A glutamate on a strand of a Pseudomonadota lipoprotein with a Yx(FWY)xxD motif marks the site addressed here by an antibody Fv. The surrounding loops offer a leucine, a tyrosine and many small residues that leave the backbone accessible. All structures are modelled, and each ranking reflects a prediction of the interface, not a measured affinity.

Target sequence: MRKLTLATVLSMLISAPLFAAPAMTGDSTKGEILTDAQGMSLYTFDKDSNGLSACYDACAQNWPPLLAEAGAEADGDFAISERSDGGLQWTYKGAPLYGFVKDQQAGDITGDGVKDVWHLARP

Starting Fv: VH: EVQLVQSGAEVKKPGSSVKVSCKASGGTLSPSDISWVRQAPGQGLEWMGVINPIFGIINYAQKFQGRVTITADESTSTAYMELSSLRSEDTAVYYCARKDLIKERFVSWGQGTLVTVSS VL: NFMLTQPHSVSESPGKTVTISCTRSSGDIRYFYVQWYQQRPGSAPTTVIYETRKRPSGVPDRFSGSIDSSSNSASLTISGLKTEDEADYYCQSAGDSNFPRVFGGGTKLTVL

Binder residues carry the prefix HC (heavy chain) or LC (light chain), and unprefixed residues belong to the target. Numbering is sequential along each chain and follows no antibody scheme.

In the starting design, the glutamate, Glu82, forms a salt bridge with HC Lys99 and lies against LC Tyr33. Heavy-chain loops gather around Leu52, CDR-L1 follows Ala68 to Ala70, and CDR-L3 meets Asp85 and Gly86. Each step modifies the reference, the best design so far, and is compared with it. Substitutions carry forward only when a variant ranks better.

Step 1, HC F55L/I102G with LC D96S, ranks worse. In the reference, HC Phe55 of CDR-H2 covers Ser49, Leu52, Ser53 and Ala54, HC Ile102 of CDR-H3 also meets Leu52, and LC Asp96 grazes Asp85. The variant cannot be placed reliably. Reduced hydrophobic cover over Leu52 is a plausible cause, although no substitution is isolated.

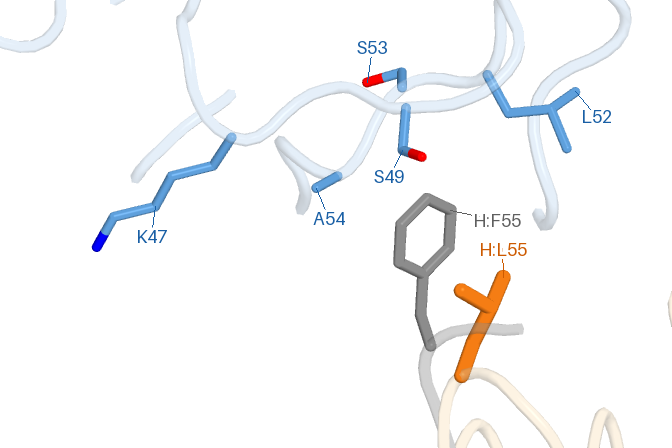
HC F55L is overlaid on the reference pose, with the old side chain gray, the new one orange, and target Lys47, Ser49, Leu52, Ser53 and Ala54 blue. Here and below, any dashes link polar atoms that lie close in one sampled model; the discussion ignores those that don't recur across predictions.

In step 2, LC Y31W ranks better and becomes the reference. The CDR-L1 tyrosine rests on Ala68 and Glu69, and tryptophan keeps these contacts while extending to Leu67. Its broader ring probably covers this loop more fully, outweighing the loss of packing between LC Tyr33 and Glu82.

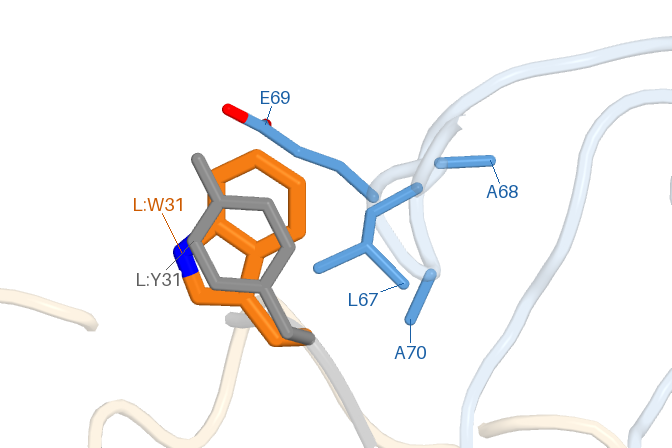
LC Y31W is shown beside Leu67, Ala68, Glu69 and Ala70.

Step 3 combines HC F55H with LC D96R/S97L and ranks far worse. A more polar ring replaces the phenylalanine over Leu52, while bulkier side chains replace CDR-L3 residues at the fringe of Asp85. With no dependable model of the complex, the penalty cannot be assigned to either region.

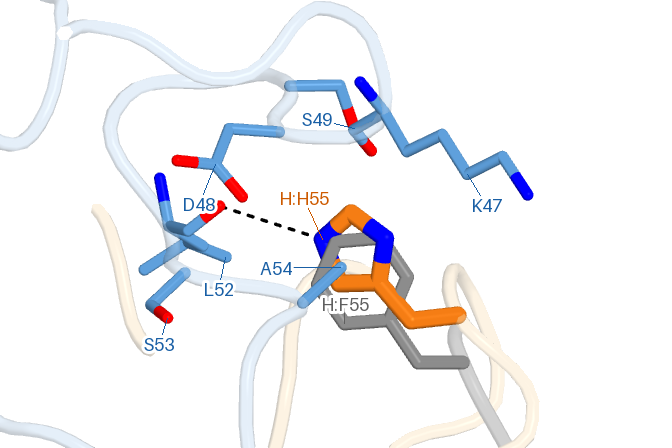
HC F55H appears with Lys47, Asp48, Ser49, Leu52, Ser53 and Ala54.

LC A94Y, in step 4, also ranks far worse. The CDR-L3 alanine sits against Gly86, where the absence of a side chain allows a close approach. The variant's orientation is uncertain, but a phenol ring is probably too large for this space.

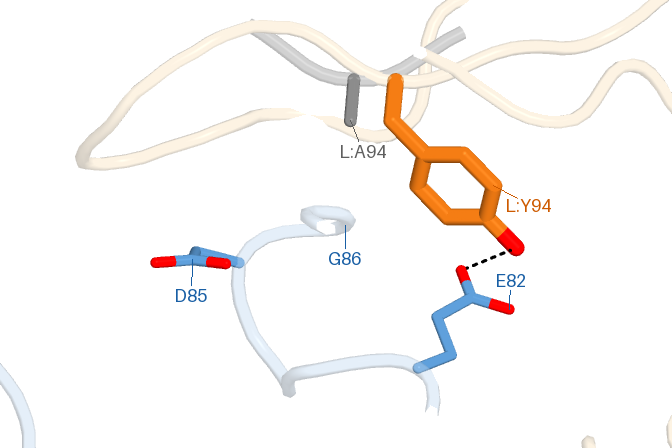
LC A94Y is drawn near Glu82, Asp85 and Gly86.

Step 5 introduces LC D96G, which ranks better and is retained. Where the aspartate only brushes Asp85, glycine forms a backbone-to-backbone hydrogen bond with it. Removing a negative charge near another carboxylate may help, as may the wider range of conformations open to glycine.

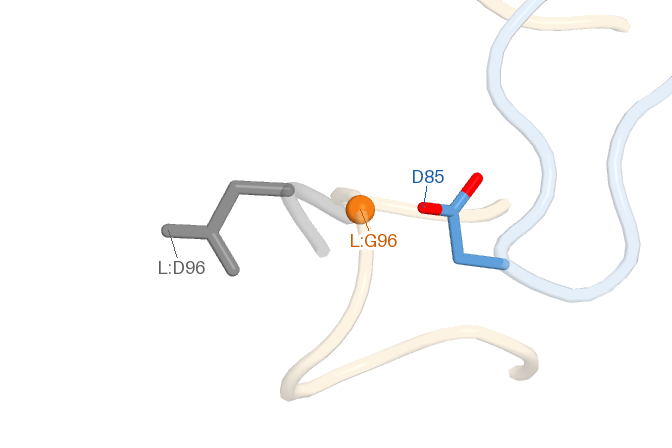
LC D96G is shown with Asp85.

With LC S97D/P100E in step 6, the ranking is essentially unchanged, so the reference stands. Neither acid holds a contact, whereas the proline rests on Asp85 and the serine skims it. The LC Gly96 hydrogen bond and the contact of LC Ala94 with Gly86 also disappear. LC Phe99, however, settles onto Tyr56, Ser84 and Asp85, suggesting that CDR-L3 exchanges one arrangement for a comparable one.

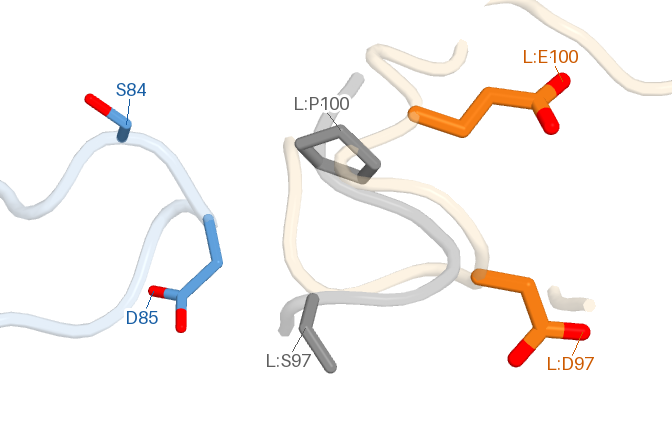
LC S97D/P100E is pictured alongside Ser84 and Asp85.

Step 7, LC R30H/R53T/R101L, ranks worse. LC His30 preserves the backbone hydrogen bond to Ala70 but replaces the Glu69 salt bridge with simple packing. The other substitutions remove marginal contacts, near Ala70 and Gly71 for LC Arg53 and near Glu82, Ser84 and Gly86 for LC Arg101. The heavy chain also adjusts, gaining a hydrogen bond from HC Asp33 to Ser84 and losing that from HC Arg105 to Ile80. No single cause can be separated out.

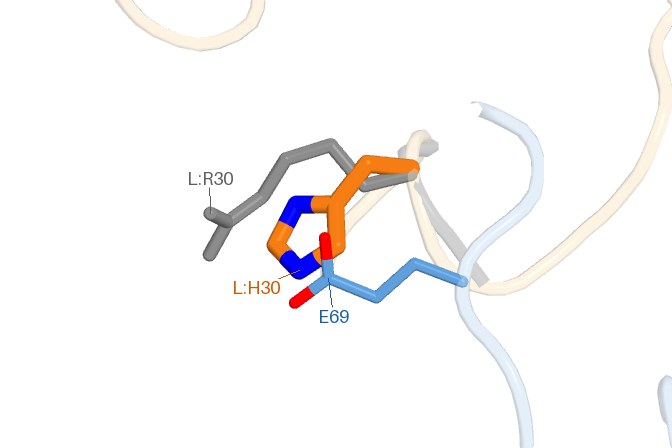
LC R30H is shown next to Glu69.

In step 8, LC W31F ranks worse. Tryptophan spans Leu67 to Glu69, but phenylalanine reaches only Glu69, and CDR-L3 loses packing on Asp85 and Gly86. Together with the tyrosine comparison, this suggests that the loop rewards the larger surface of an indole.

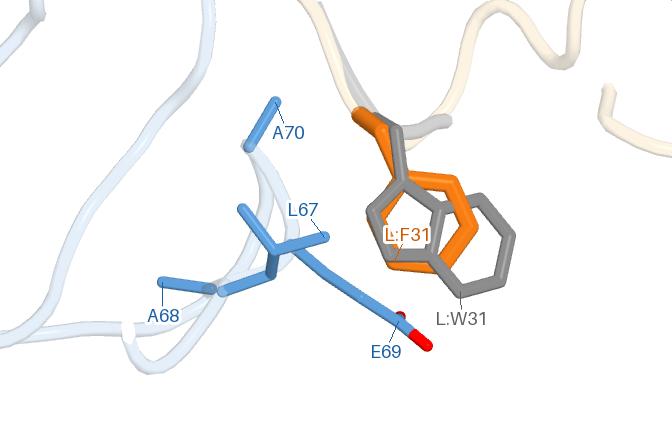
LC W31F appears beside Leu67, Ala68, Glu69 and Ala70.

The neighbouring substitution LC F32H ranks worse in step 9. Phenylalanine lies across Gly86 and Gly87, whereas histidine forms a hydrogen bond to the Gly86 backbone. Consecutive glycines expose flat peptide surface, which seems better served by aromatic packing than by this polar contact.

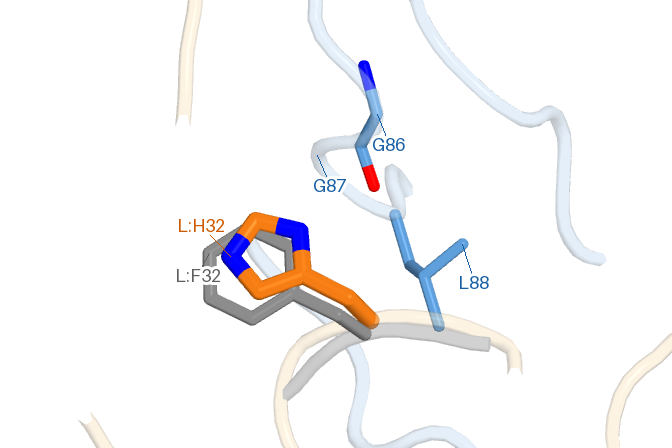
LC F32H is drawn with Gly86, Gly87 and Leu88.

Step 10 makes HC R105I, and the variant ranks worse. The CDR-H3 arginine donates a hydrogen bond to the Ile80 backbone. Isoleucine, shorter and without a side-chain donor, merely grazes Glu82, and LC Pro100 loses its packing on Asp85. Reach and polarity appear useful beside this strand.

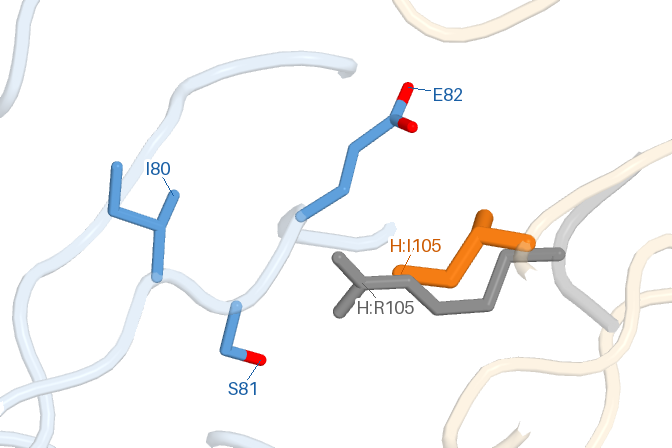
HC R105I is shown near Ile80, Ser81 and Glu82.

In step 11, HC N52I/F55H ranks better and gives a new reference. HC Ile52 trades a hydrogen bond to Ser84 for packing against it. HC His55 gives up Ser49 but still covers Leu52 to Ala54 and adds a hydrogen bond to the Ser53 backbone. HC Ile54 joins the cluster on Leu52, while LC Ala94 and LC Pro100 lose their packing. A ring that both packs and hydrogen-bonds may suit this loop, but the gain belongs to the pair, and the same histidine is part of the much poorer variant in step 3.

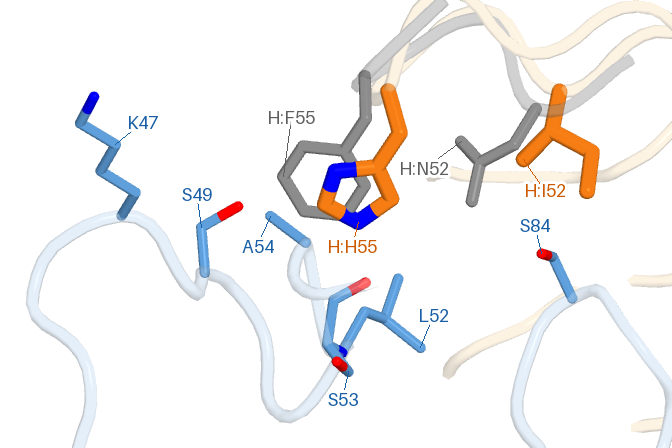
HC N52I/F55H appears with Lys47, Ser49, Leu52, Ser53, Ala54 and Ser84.

Step 12 restores two starting residues through HC H55F and LC W31Y, and ranks worse. The Ser53 hydrogen bond and the Leu67 contact vanish, as do the contacts of HC Ile54 with Leu52 and HC Arg105 with Ile80. New hydrogen bonds from LC Tyr31 to Glu69 and from LC Gly95 to Asp85 apparently do not compensate. Since tyrosine already ranks below tryptophan here, the histidine's own contribution remains unresolved.

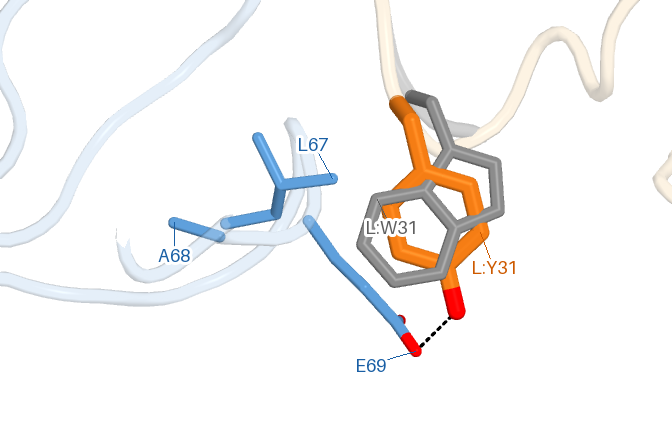
LC W31Y is pictured beside Leu67, Ala68 and Glu69.

LC S97K, in step 13, ranks about level with the reference and is not retained. Serine is only marginally in touch with Asp85, and lysine makes no lasting contact despite its complementary charge. The side chain probably faces solvent.

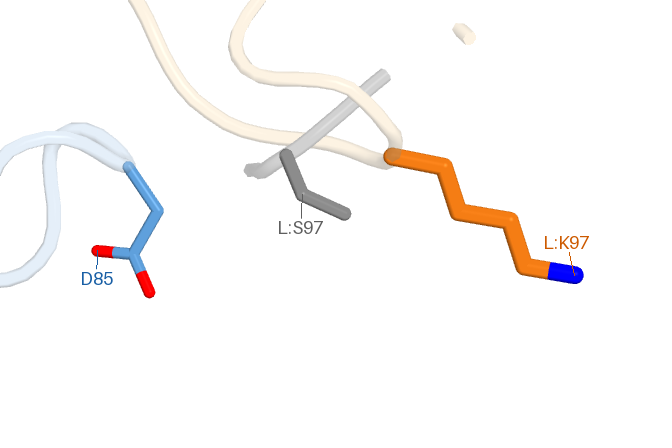
LC S97K is drawn with Asp85.

Step 14 joins HC P31L to LC R30S/P100K and ranks better, so all three carry forward. In CDR-H1, leucine packs against Asn50, which the proline scarcely reaches. LC Ser30 forfeits the Glu69 salt bridge but keeps the backbone bond to Ala70, and LC Lys100 has no persistent partner. Elsewhere, LC Phe32 gains Gly87, LC Phe99 gains Tyr56 and LC Gly95 bonds to the Asp85 backbone, while HC Arg105 loses its bond to Ile80. The added contacts seem to outweigh the lost ones, although the share of each substitution is unknown.

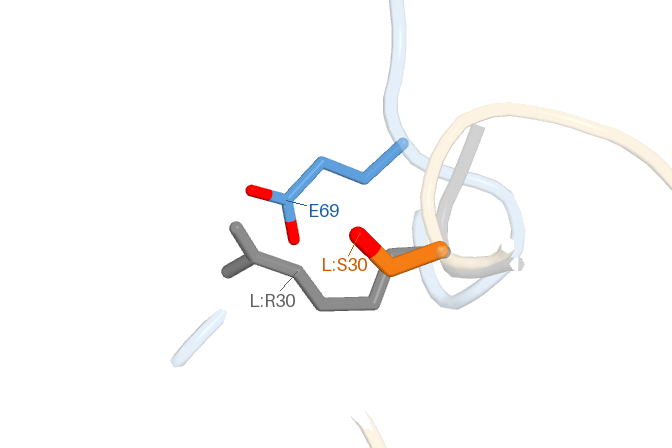
LC R30S is shown next to Glu69.

In step 15, LC F99L ranks worse. The CDR-L3 phenylalanine bridges Tyr56, Ser84 and Asp85, and leucine retains only Asp85. The aromatic ring is probably needed to span these separate loops, and the return of the bond between HC Arg105 and Ile80 does not make up for it.

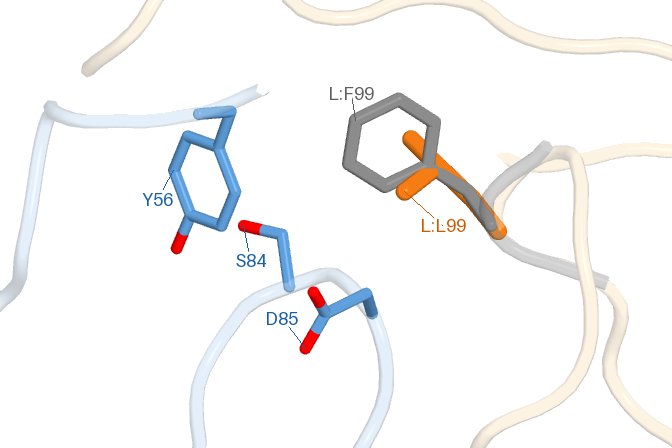
LC F99L appears among Tyr56, Ser84 and Asp85.

Step 16, HC R105Q with LC Y33R/T52H, ranks far worse. In the reference, LC Tyr33 lies against Ala70, Glu82 and Leu88, while HC Arg105 and LC Thr52 only skim Ile80 and Ala70, respectively. Loss of the tyrosine is therefore the likeliest cause, but the variant yields no trustworthy complex in which to check this.

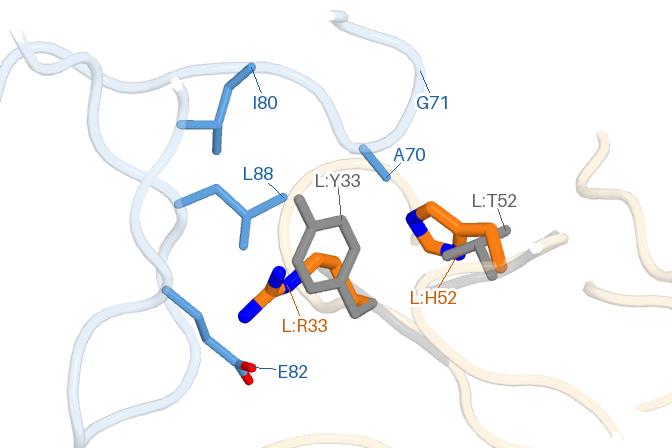
LC Y33R/T52H is overlaid on the reference pose near Ala70, Gly71, Ile80, Glu82 and Leu88.

LC Y33L, alone in step 17, ranks far worse. It removes the ring that meets Ala70, Glu82 and Leu88, and the Fv's placement again becomes uncertain. Hydrophobicity alone appears insufficient here, and the length and flat face of tyrosine probably matter.

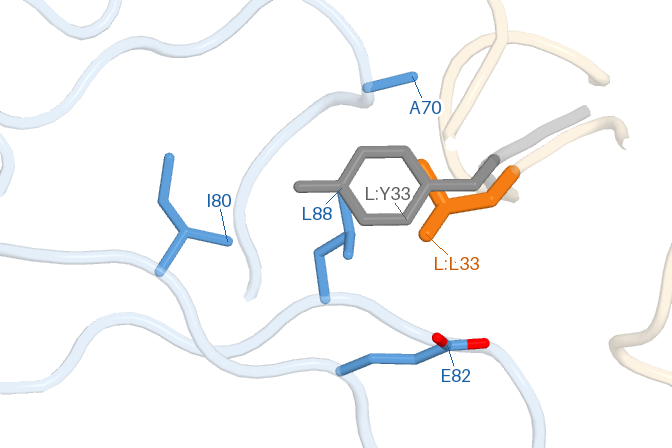
LC Y33L is shown with Ala70, Ile80, Glu82 and Leu88.

The best design overall is that of step 14, carrying HC P31L/N52I/F55H and LC R30S/Y31W/D96G/P100K. It ranks far better than the start, and its interface is predicted with confidence.

Final Fv: VH: EVQLVQSGAEVKKPGSSVKVSCKASGGTLSLSDISWVRQAPGQGLEWMGVIIPIHGIINYAQKFQGRVTITADESTSTAYMELSSLRSEDTAVYYCARKDLIKERFVSWGQGTLVTVSS VL: NFMLTQPHSVSESPGKTVTISCTRSSGDISWFYVQWYQQRPGSAPTTVIYETRKRPSGVPDRFSGSIDSSSNSASLTISGLKTEDEADYYCQSAGGSNFKRVFGGGTKLTVL

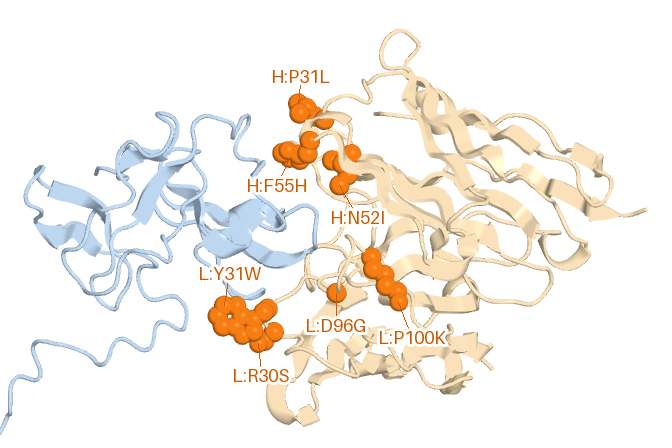
The final complex shows the target in pale blue and the binder in pale orange, with side chains that differ from the start as orange spheres.

For this target, the predictions favor an aromatic light-chain surface: LC Trp31 along Leu67 to Glu69, LC Phe32 over Gly86 and Gly87, LC Tyr33 against Ala70, Glu82 and Leu88, and LC Phe99 between Tyr56 and Asp85. They also favor small residues at LC positions 94 and 96, where CDR-L3 approaches the target backbone. In the preferred heavy chain, HC Ile54, HC Leu101 and HC Ile102 surround Leu52 with nonpolar side chains, HC Leu31 meets Asn50, and HC Ile52 on Ser84 accompanies HC His55 bonded to Ser53. The salt bridge from HC Lys99 to Glu82 remains, although no substitution tests it.

Other charges appear less decisive, since the Glu69 salt bridge is absent from the best design and LC positions 97 and 100 tolerate either sign in the combinations examined. The predictions argue against shrinking or replacing the light-chain rings, adding bulk opposite Gly86, keeping an acid at LC position 96, or exchanging HC Arg105 for a short hydrophobic side chain.